Q: The site on Allochromatium signal peptidase I mixes greasy side chains, charged ones and backbone groups that need hydrogen bonds. How does a minibinder cover the first without stranding the others away from water?

The target is: MSLALVTFWRASDYRLGVDVQRFTGEPSCLPFTLFVMHMQADRPPQRGDFVVATMPDSGLPLGARPGARILKRIAGVPGDQIRIEGTELYINGLHRDRLWLAKSLPGKQPGDFDLDLTLADGQYFLLGSTQESFDSRYWGPIHREAIRGYAHPLF

The starting binder, of 91 residues, is: QRYFPEVDNRFELNADGLPSGLVEIPFTPPDGVELIVRVTRRRDADGNPLLIVEFEFRRGDRTERFYVVFRVRDGVLTLRVTTDDPEAFFQ

Backbone model:
């Protein structure tokens, strides 16, 4: 049994988000099944926030379709240095994660996603928590406008 | 009891592989409400996974409880809301 507490102080756009893949035991992007989602993006995201975002068009045949809503964690905020070398991801000089080039990315090799930039104002770097996560490691930073709301994991 | 409008919904997991995996369910709590969530995993008699979510809403001295029961059976997610015994849903 798991327990969580949430307080609501304003009538606004709330939704329950259910990660169906996680519920059925299939691979998913985050280690949570149930979220309270607040669909109001009137403040800038902070590092560590769970956000509901619109998936960008990456041209890759993986993950959610472009324009679909996705739920990821903010790993990089404006001013952070993002560096991808081969399959290794560094944020502000510290090794953070790696790229897991799966069979479903045929023709992609170490180096194809290399990146070395400092996030500009309005740019955010999103990461999921699992090896199967399709996130900013592959499609780069997203713009603030793509962030539609915030999520609070319940379970 | 009105926090989740009459939801006995079914969601097929795979119109084309339900690729997002994120199902959004409308949720309209009133102002000034605290929510306590308790989650229990079960299986029905046929072994299908169940997720029983107890929502306890508190405002002042009032307390209301609702259950949302999720089940996946044959690639279909079923959601049912009840104030009664949540396990009776699958007896």
């Amino acid at each position: 049994m798991s327990l969580a507490l949430v307080t609501f102080w304003r009538a606004s756009d709330y939704r329950l988000g259910v990660d169906v893949q996680r519920f059925t035991g299939e691979p998913s992007c985050l280690p949570f099944t149930l979220f309270v989602m607040h669909m109001q993006a009137d403040r800038p995201p902070q590092r560590g926030d769970f956000v509901v975002a619109t998936m960008p068009d990456s041209g890759l045949p993986l993950g959610a379709r472009p324009g679909a809503r996705i739920l990821k964690r903010i790993a990089g905020v404006p001013g952070d240095q993002i560096r991808i070398e081969g399959t290794e991801l560094y944020i502000n000089g510290l090794h953070r994660d790696r790229l897991w080039l799966a069979k479903s990315l045929p023709g992609k090799q170490p180096g194809d996603f290399d990146l070395d930039l400092t996030l500009a104002d309005g740019q955010y770097f999103l990461l999921g928590s699992t090896q199967e996560s399709f996130d900013s490691r592959y499609w780069g930073p997203i713009h603030r406008e793509a962030i539609r709301g915030y999520a609070h994991p319940l379970f | 009891q009105r926090y989740f409008p009459e939801v006995d919904n079914r969601f097929e997991l795979n119109a084309d592989g339900l690729p997002s995996g994120l199902v959004e369910i409308p949720f309209t709590p009133p102002d000034g409400v605290e929510l306590i969530v308790r989650v229990t995993r079960r299986r029905d008699a046929d072994g299908n996974p169940l997720l029983i979510v107890e929502f306890e809403f508190r405002r002042g001295d009032r307390t209301e409880r609702f259950y949302v029961v999720f089940r996946v059976r044959d690639g279909v997610l079923t959601l049912r809301v009840t104030t009664d015994d949540p396990e009776a849903f699958f007896q």

A: All structures and outcomes here are computed predictions, not laboratory measurements. The starting binder pairs its backbone with target strands and adds side-chain contacts around them. Each variant is compared with the parent sequence, the best design so far. Residues are the binder's unless called the target's.

Q: How does predicted binding shift, if at all, with P5→K, L22→I and P29→K?

A: It shifts sharply upward, and this becomes the parent sequence. L22 lay against target G17, M37 and L71, whereas I22, branched nearer its backbone, meets target D19, L30 and F35. K29 keeps the proline's contact with target Y14 but leaves target F8, and position 5 has no steady contact either way. I25 and V68 now reach target L16, so better nonpolar burial may contribute, though no single edit can take the credit.

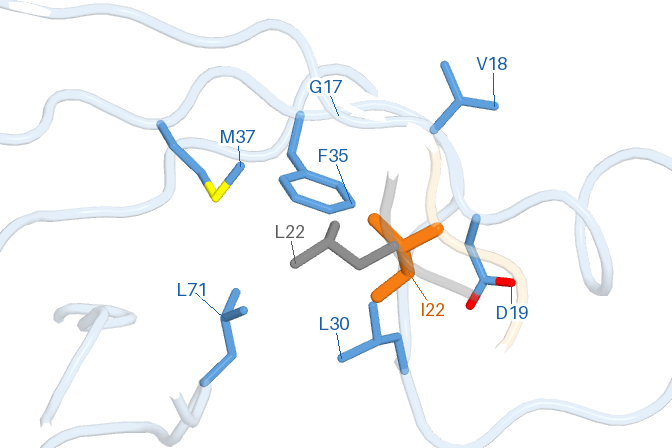
L22→I near target D19, L30, F35, M37 and L71, with the old side chain gray, the new one orange and target residues blue. Each close-up shows one of several predicted models, with close polar atoms joined by dashes; the text goes by what most predictions agree on, which may be fewer bonds.

Q: I'm worried that E12→F, S20→L, I22→L and V72→P might wreck binding. Should I be?

A: Yes, binding is predicted to worsen. The binder shifts, L22 returns to target M37 and L71, and P72 loses the valine's contacts with target F23 and T24. Proline lacks a backbone NH and may disturb that strand. Neither F12 nor L20 finds a lasting partner on the target.

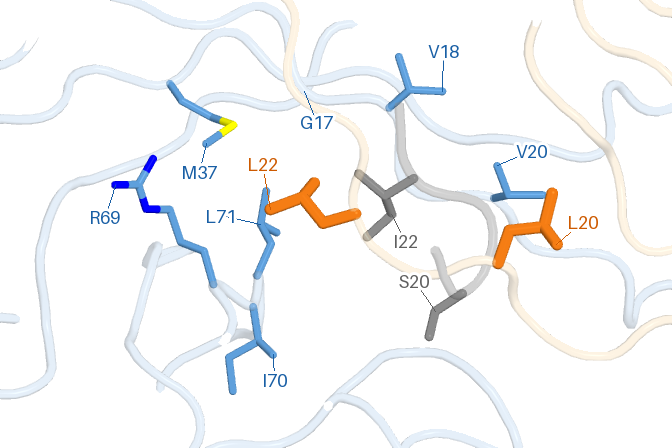
I22→L and S20→L, with target G17, V18, V20, M37 and L71.

Q: Compared with the parent sequence, does R41→M with F55→I improve binding?

A: No, predicted binding declines steeply. R41 rested against target F155 and F55 against target L16, but the variant cannot be placed reliably. Isoleucine may fail to fill the ring's space, although either edit could be responsible.

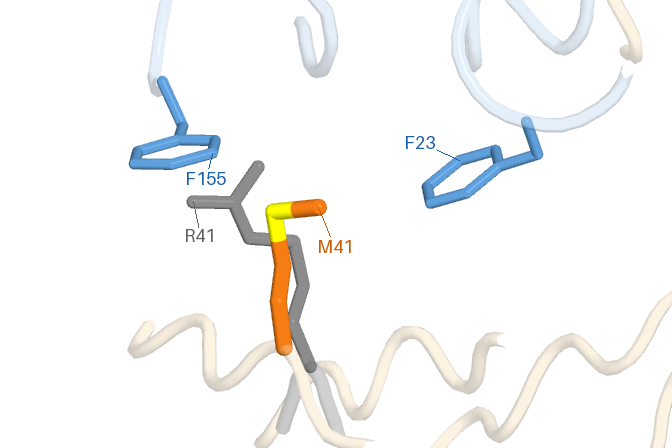
R41→M, with target F23 and F155.

Q: Does the variant with G21→S, K29→A and F70→Y gain or lose affinity?

A: It is predicted to lose a great deal. In the parent sequence, G21 forms a backbone hydrogen bond with target V20, K29 touches target Y14, and F70 meets target V18 and F23. No dependable arrangement emerges for the variant. Serine might restrict the loop, or tyrosine might push a hydroxyl into a greasy patch.

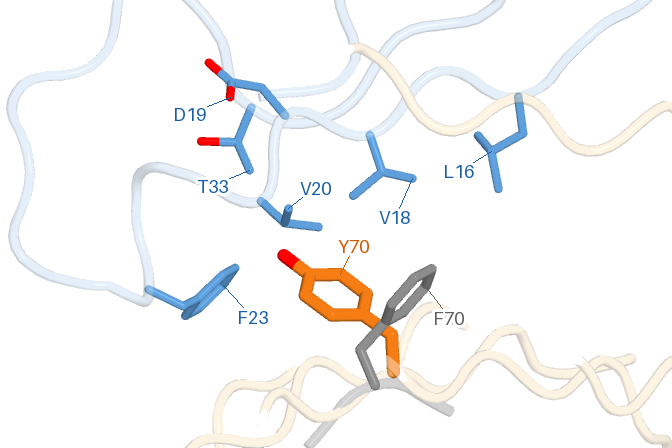
F70→Y, with target L16, V18, V20 and F23.

Q: Do V39→A, L51→F and F55→K make this a better binder?

A: No, a far worse one in the prediction, with its position on the target uncertain. The original residues cover nonpolar surface: V39 at target L34 and F155, L51 at target F23 and F155, and F55 at target L16. Alanine could leave a gap, and burying lysine's charge is likely to be costly.

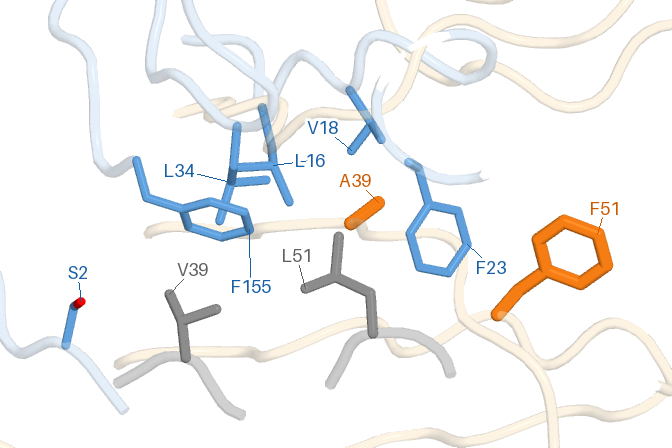
L51→F and V39→A, with target F23, L34 and F155.

Q: Do I22→E, E24→T, F27→V and L51→P strengthen the binder's hold?

A: No, the modelled hold gets much weaker, and the new contacts cannot be trusted. Threonine cannot replace E24's salt bridges to target R15 and R69. Valine is much smaller than F27, which spans target Y14, R15, L16 and V36. A charge at 22 and a strand proline at 51 may add to the damage.

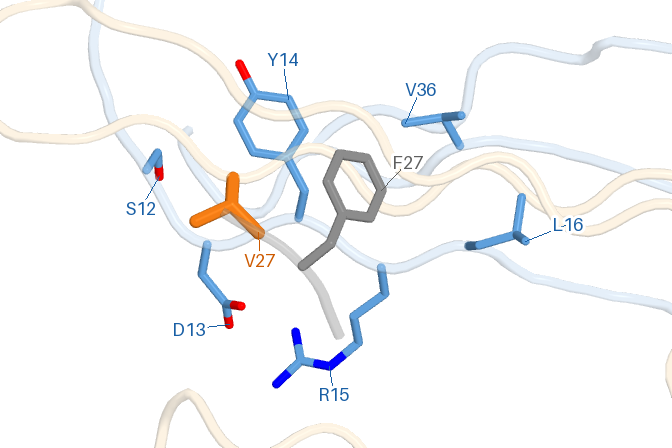
F27→V, with target Y14, R15, L16 and V36.

Q: Which way, if any, does binding move with V7→S and R41→E?

A: It is predicted to move upward, and both edits join the parent sequence. E41 keeps the arginine's contact with target F155 and adds a hydrogen bond to target S2, a suitable role for a carboxylate. Position 7 has no steady target contact before or after. Elsewhere, L13 gains target F23 and T24 while P49 and L51 leave target F23, so the benefit may be partly indirect.

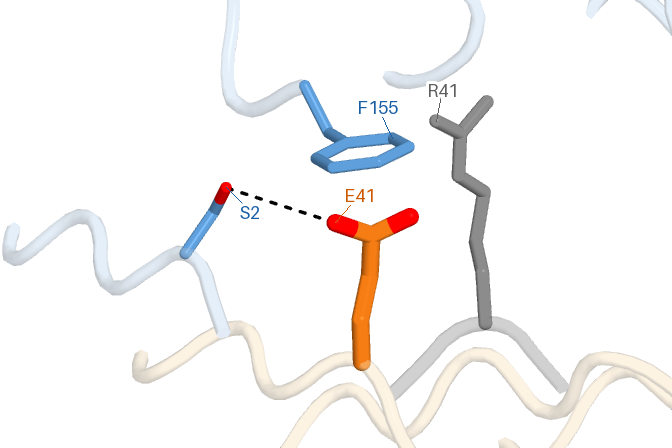
R41→E, with target S2 and F155.

Q: Should I worry about I22→N and D31→K?

A: Yes, binding is expected to worsen. I22 now sits along target G17, V18 and D19, whereas the polar asparagine only grazes target R69. D31 hydrogen-bonds to the backbone of target A11, and lysine keeps no regular contact. Either loss could matter.

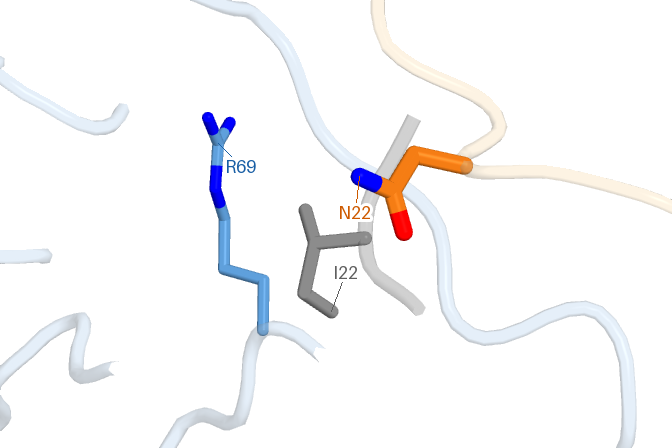
I22→N, with target R69.

Q: Does the variant with E24→D, L35→N, V39→I and L77→I improve on the parent sequence?

A: No, computed binding falls a long way, and no credible placement remains. Beforehand, E24 pairs with target R15 and R69, L35 meets target F8, V39 target F155, and L77 target V20 and F23. Putting polar asparagine beside an aromatic ring is the biggest chemical change, but the subtler changes of shape could also contribute.

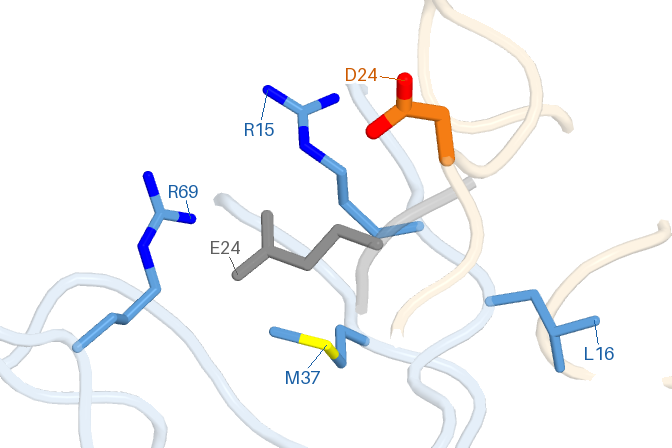
E24→D, with target R15, M37 and R69.

Q: Is affinity gained or lost with V23→L, T28→V, V37→I and F70→L?

A: Predicted affinity is gained, and all four edits carry forward. T28 only brushed target S12, while V28, with a methyl replacing the hydroxyl, nestles against target F8, W9 and S12. That is a plausible source of the gain, though it is not isolated. L23 retains the backbone hydrogen bond to target V18 and the contact with target V20. I37 stays against target L154 but loses a backbone bond to target V6. The smaller L70 keeps target V18 and gives up target F23 and L34, while L51 regains target F23.

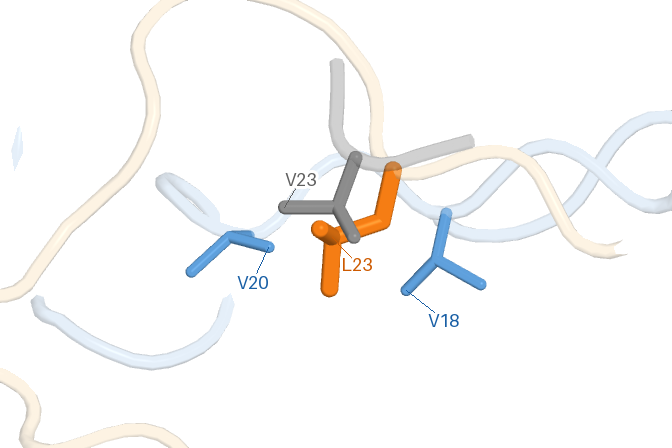
V23→L, with target V18 and V20.

Q: Is the binder any better with K5→P, K29→P and I37→V?

A: No, it is predicted to be far worse. All three edits restore starting residues. P29 adds target F8 to its contact with target Y14, V37 gains a backbone bond to target A4, and position 5 still has no steady partner. The binder shifts, however, and V28 loses target F8 and S12. Proline may hold the loop in a less useful shape, but that is an inference.

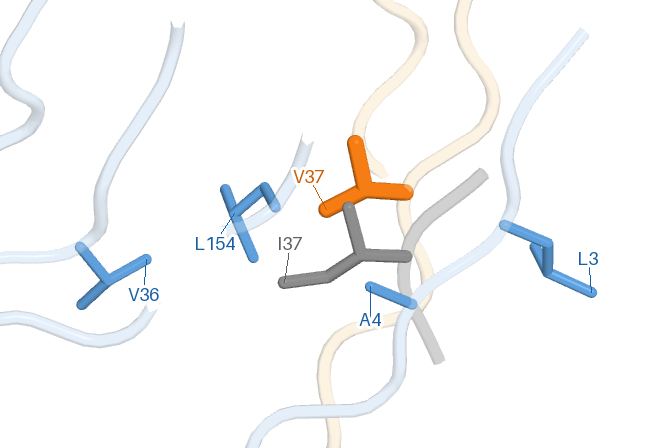
I37→V, with target L3, A4, V36 and L154.

Q: Does the hold tighten with S20→W, E41→F, F55→I and L77→Y?

A: No, predicted binding gets far weaker, with no clear way for the binder to sit. S20 had no consistent contact, while E41, F55 and L77 met target F155, L16 and F23, respectively. Three new aromatic side chains may crowd the interface or the fold, and the ring at 55 is removed again.

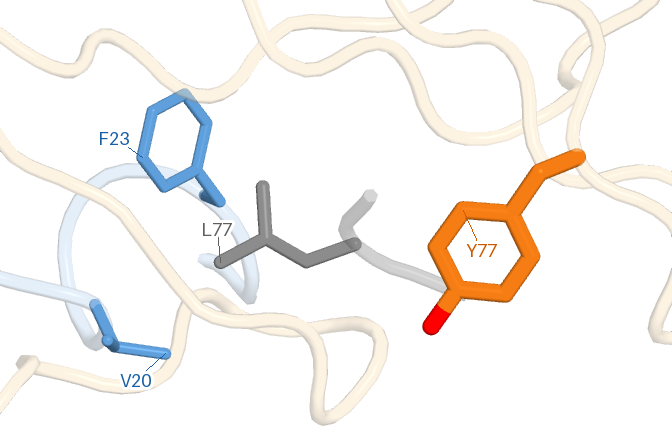
L77→Y, with target V20 and F23.

Q: How does binding respond to F27→H, K29→R, F55→T and L70→Y?

A: It shifts far downward in the prediction, leaving the bound arrangement unresolved. F27 lay along target Y14, R15 and L16, with K29 at target Y14, F55 at target L16 and L70 at target V18. Three of these edits put polar groups where nonpolar side chains were, which probably makes burial less favorable.

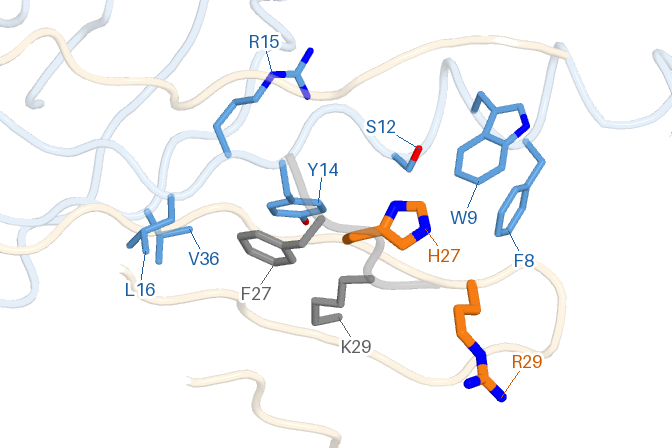
F27→H and K29→R, with target Y14, R15 and L16.

Q: Could E24→D, P30→E and L51→Y spoil binding?

A: No, they seem to leave predicted binding about where it was, and the parent sequence is kept. D24, though shorter, still forms salt bridges with target R15 and R69. Y51 covers target F23, L34 and F155 as leucine did, and position 30 only skims target F8 either way. This suggests that aspartate at 24 and a ring at 51 were not the main trouble in earlier variants.

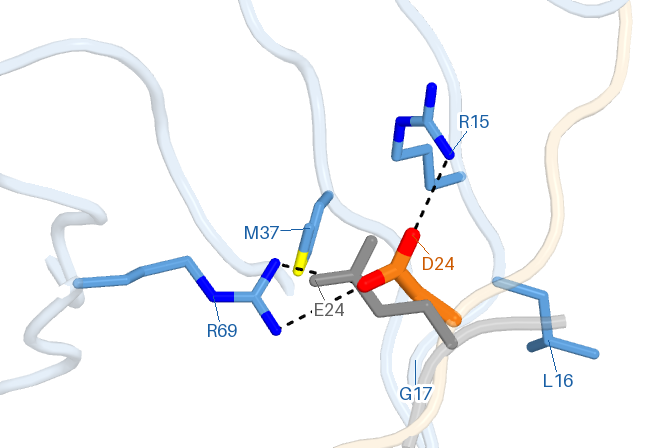
E24→D, with target R15, G17, M37 and R69.

Q: Against the parent sequence, do L18→A and P26→M improve binding?

A: No, modelled binding declines greatly. Alanine loses L18's contact with target V20, and in the shifted complex L23's side chain leaves that residue too. M26 touches target R15 as proline did. Uncovering target V20 or losing proline's rigidity could explain the drop.

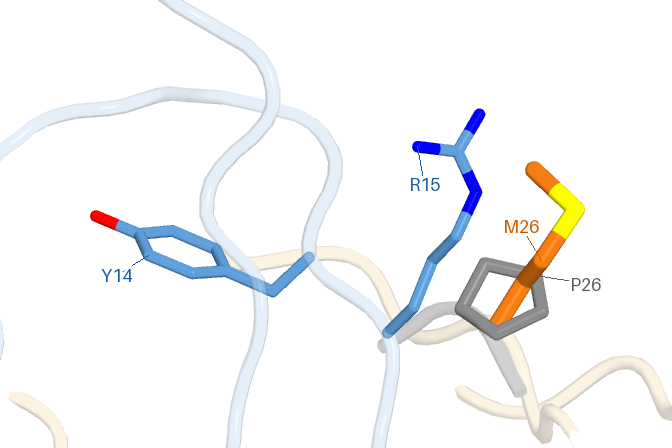
P26→M, with target Y14 and R15.

Q: Which design comes out best overall?

A: The current parent sequence, carrying P5→K, V7→S, L22→I, V23→L, T28→V, P29→K, V37→I, R41→E and F70→L. It is predicted to bind far better than the start, with a confidently modelled interface.

Its sequence is: QRYFKESDNRFELNADGLPSGILEIPFVKPDGVELIIRVTERRDADGNPLLIVEFEFRRGDRTERFYVVLRVRDGVLTLRVTTDDPEAFFQ

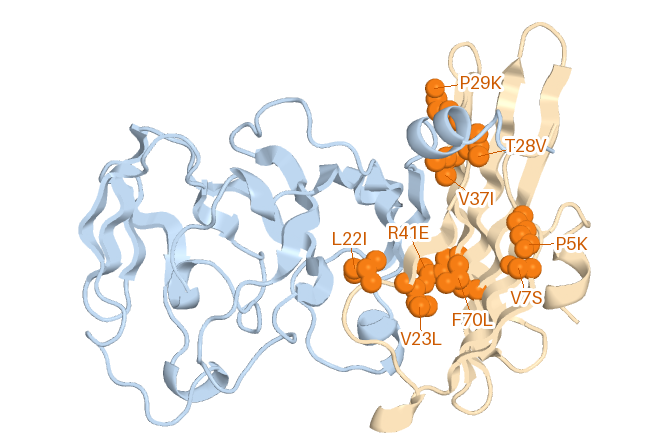
The whole final complex, with the target pale blue, the binder pale orange and side chains that differ from the start as orange spheres.

Q: So what does this target want from a binder?

A: The predictions favor backbone pairing from L23, I25 and F27 to target V18, L16 and Y14, surrounded by nonpolar side chains. I25, F27, F55 and V68 cover target L16, while L18 and L23 cover target V20. L13, L51, V72 and L77 gather around target F23, and I37 and V39 meet target L154 and F155.

They also favor an acid at 24, either glutamate or aspartate, facing target R15 and R69. Position 51 accepts leucine or tyrosine. I22, V28, K29, E41 and L70 belong to improving combinations, although none is tested alone.

The predictions argue against replacing F55, since every variant that does so fares far worse. Tyrosine at 70, polar residues at 22, proline at 51 or 72, and smaller side chains at 18, 27 or 39 also appear only in losing variants. Each comes with other edits, so these are cautions rather than proven causes.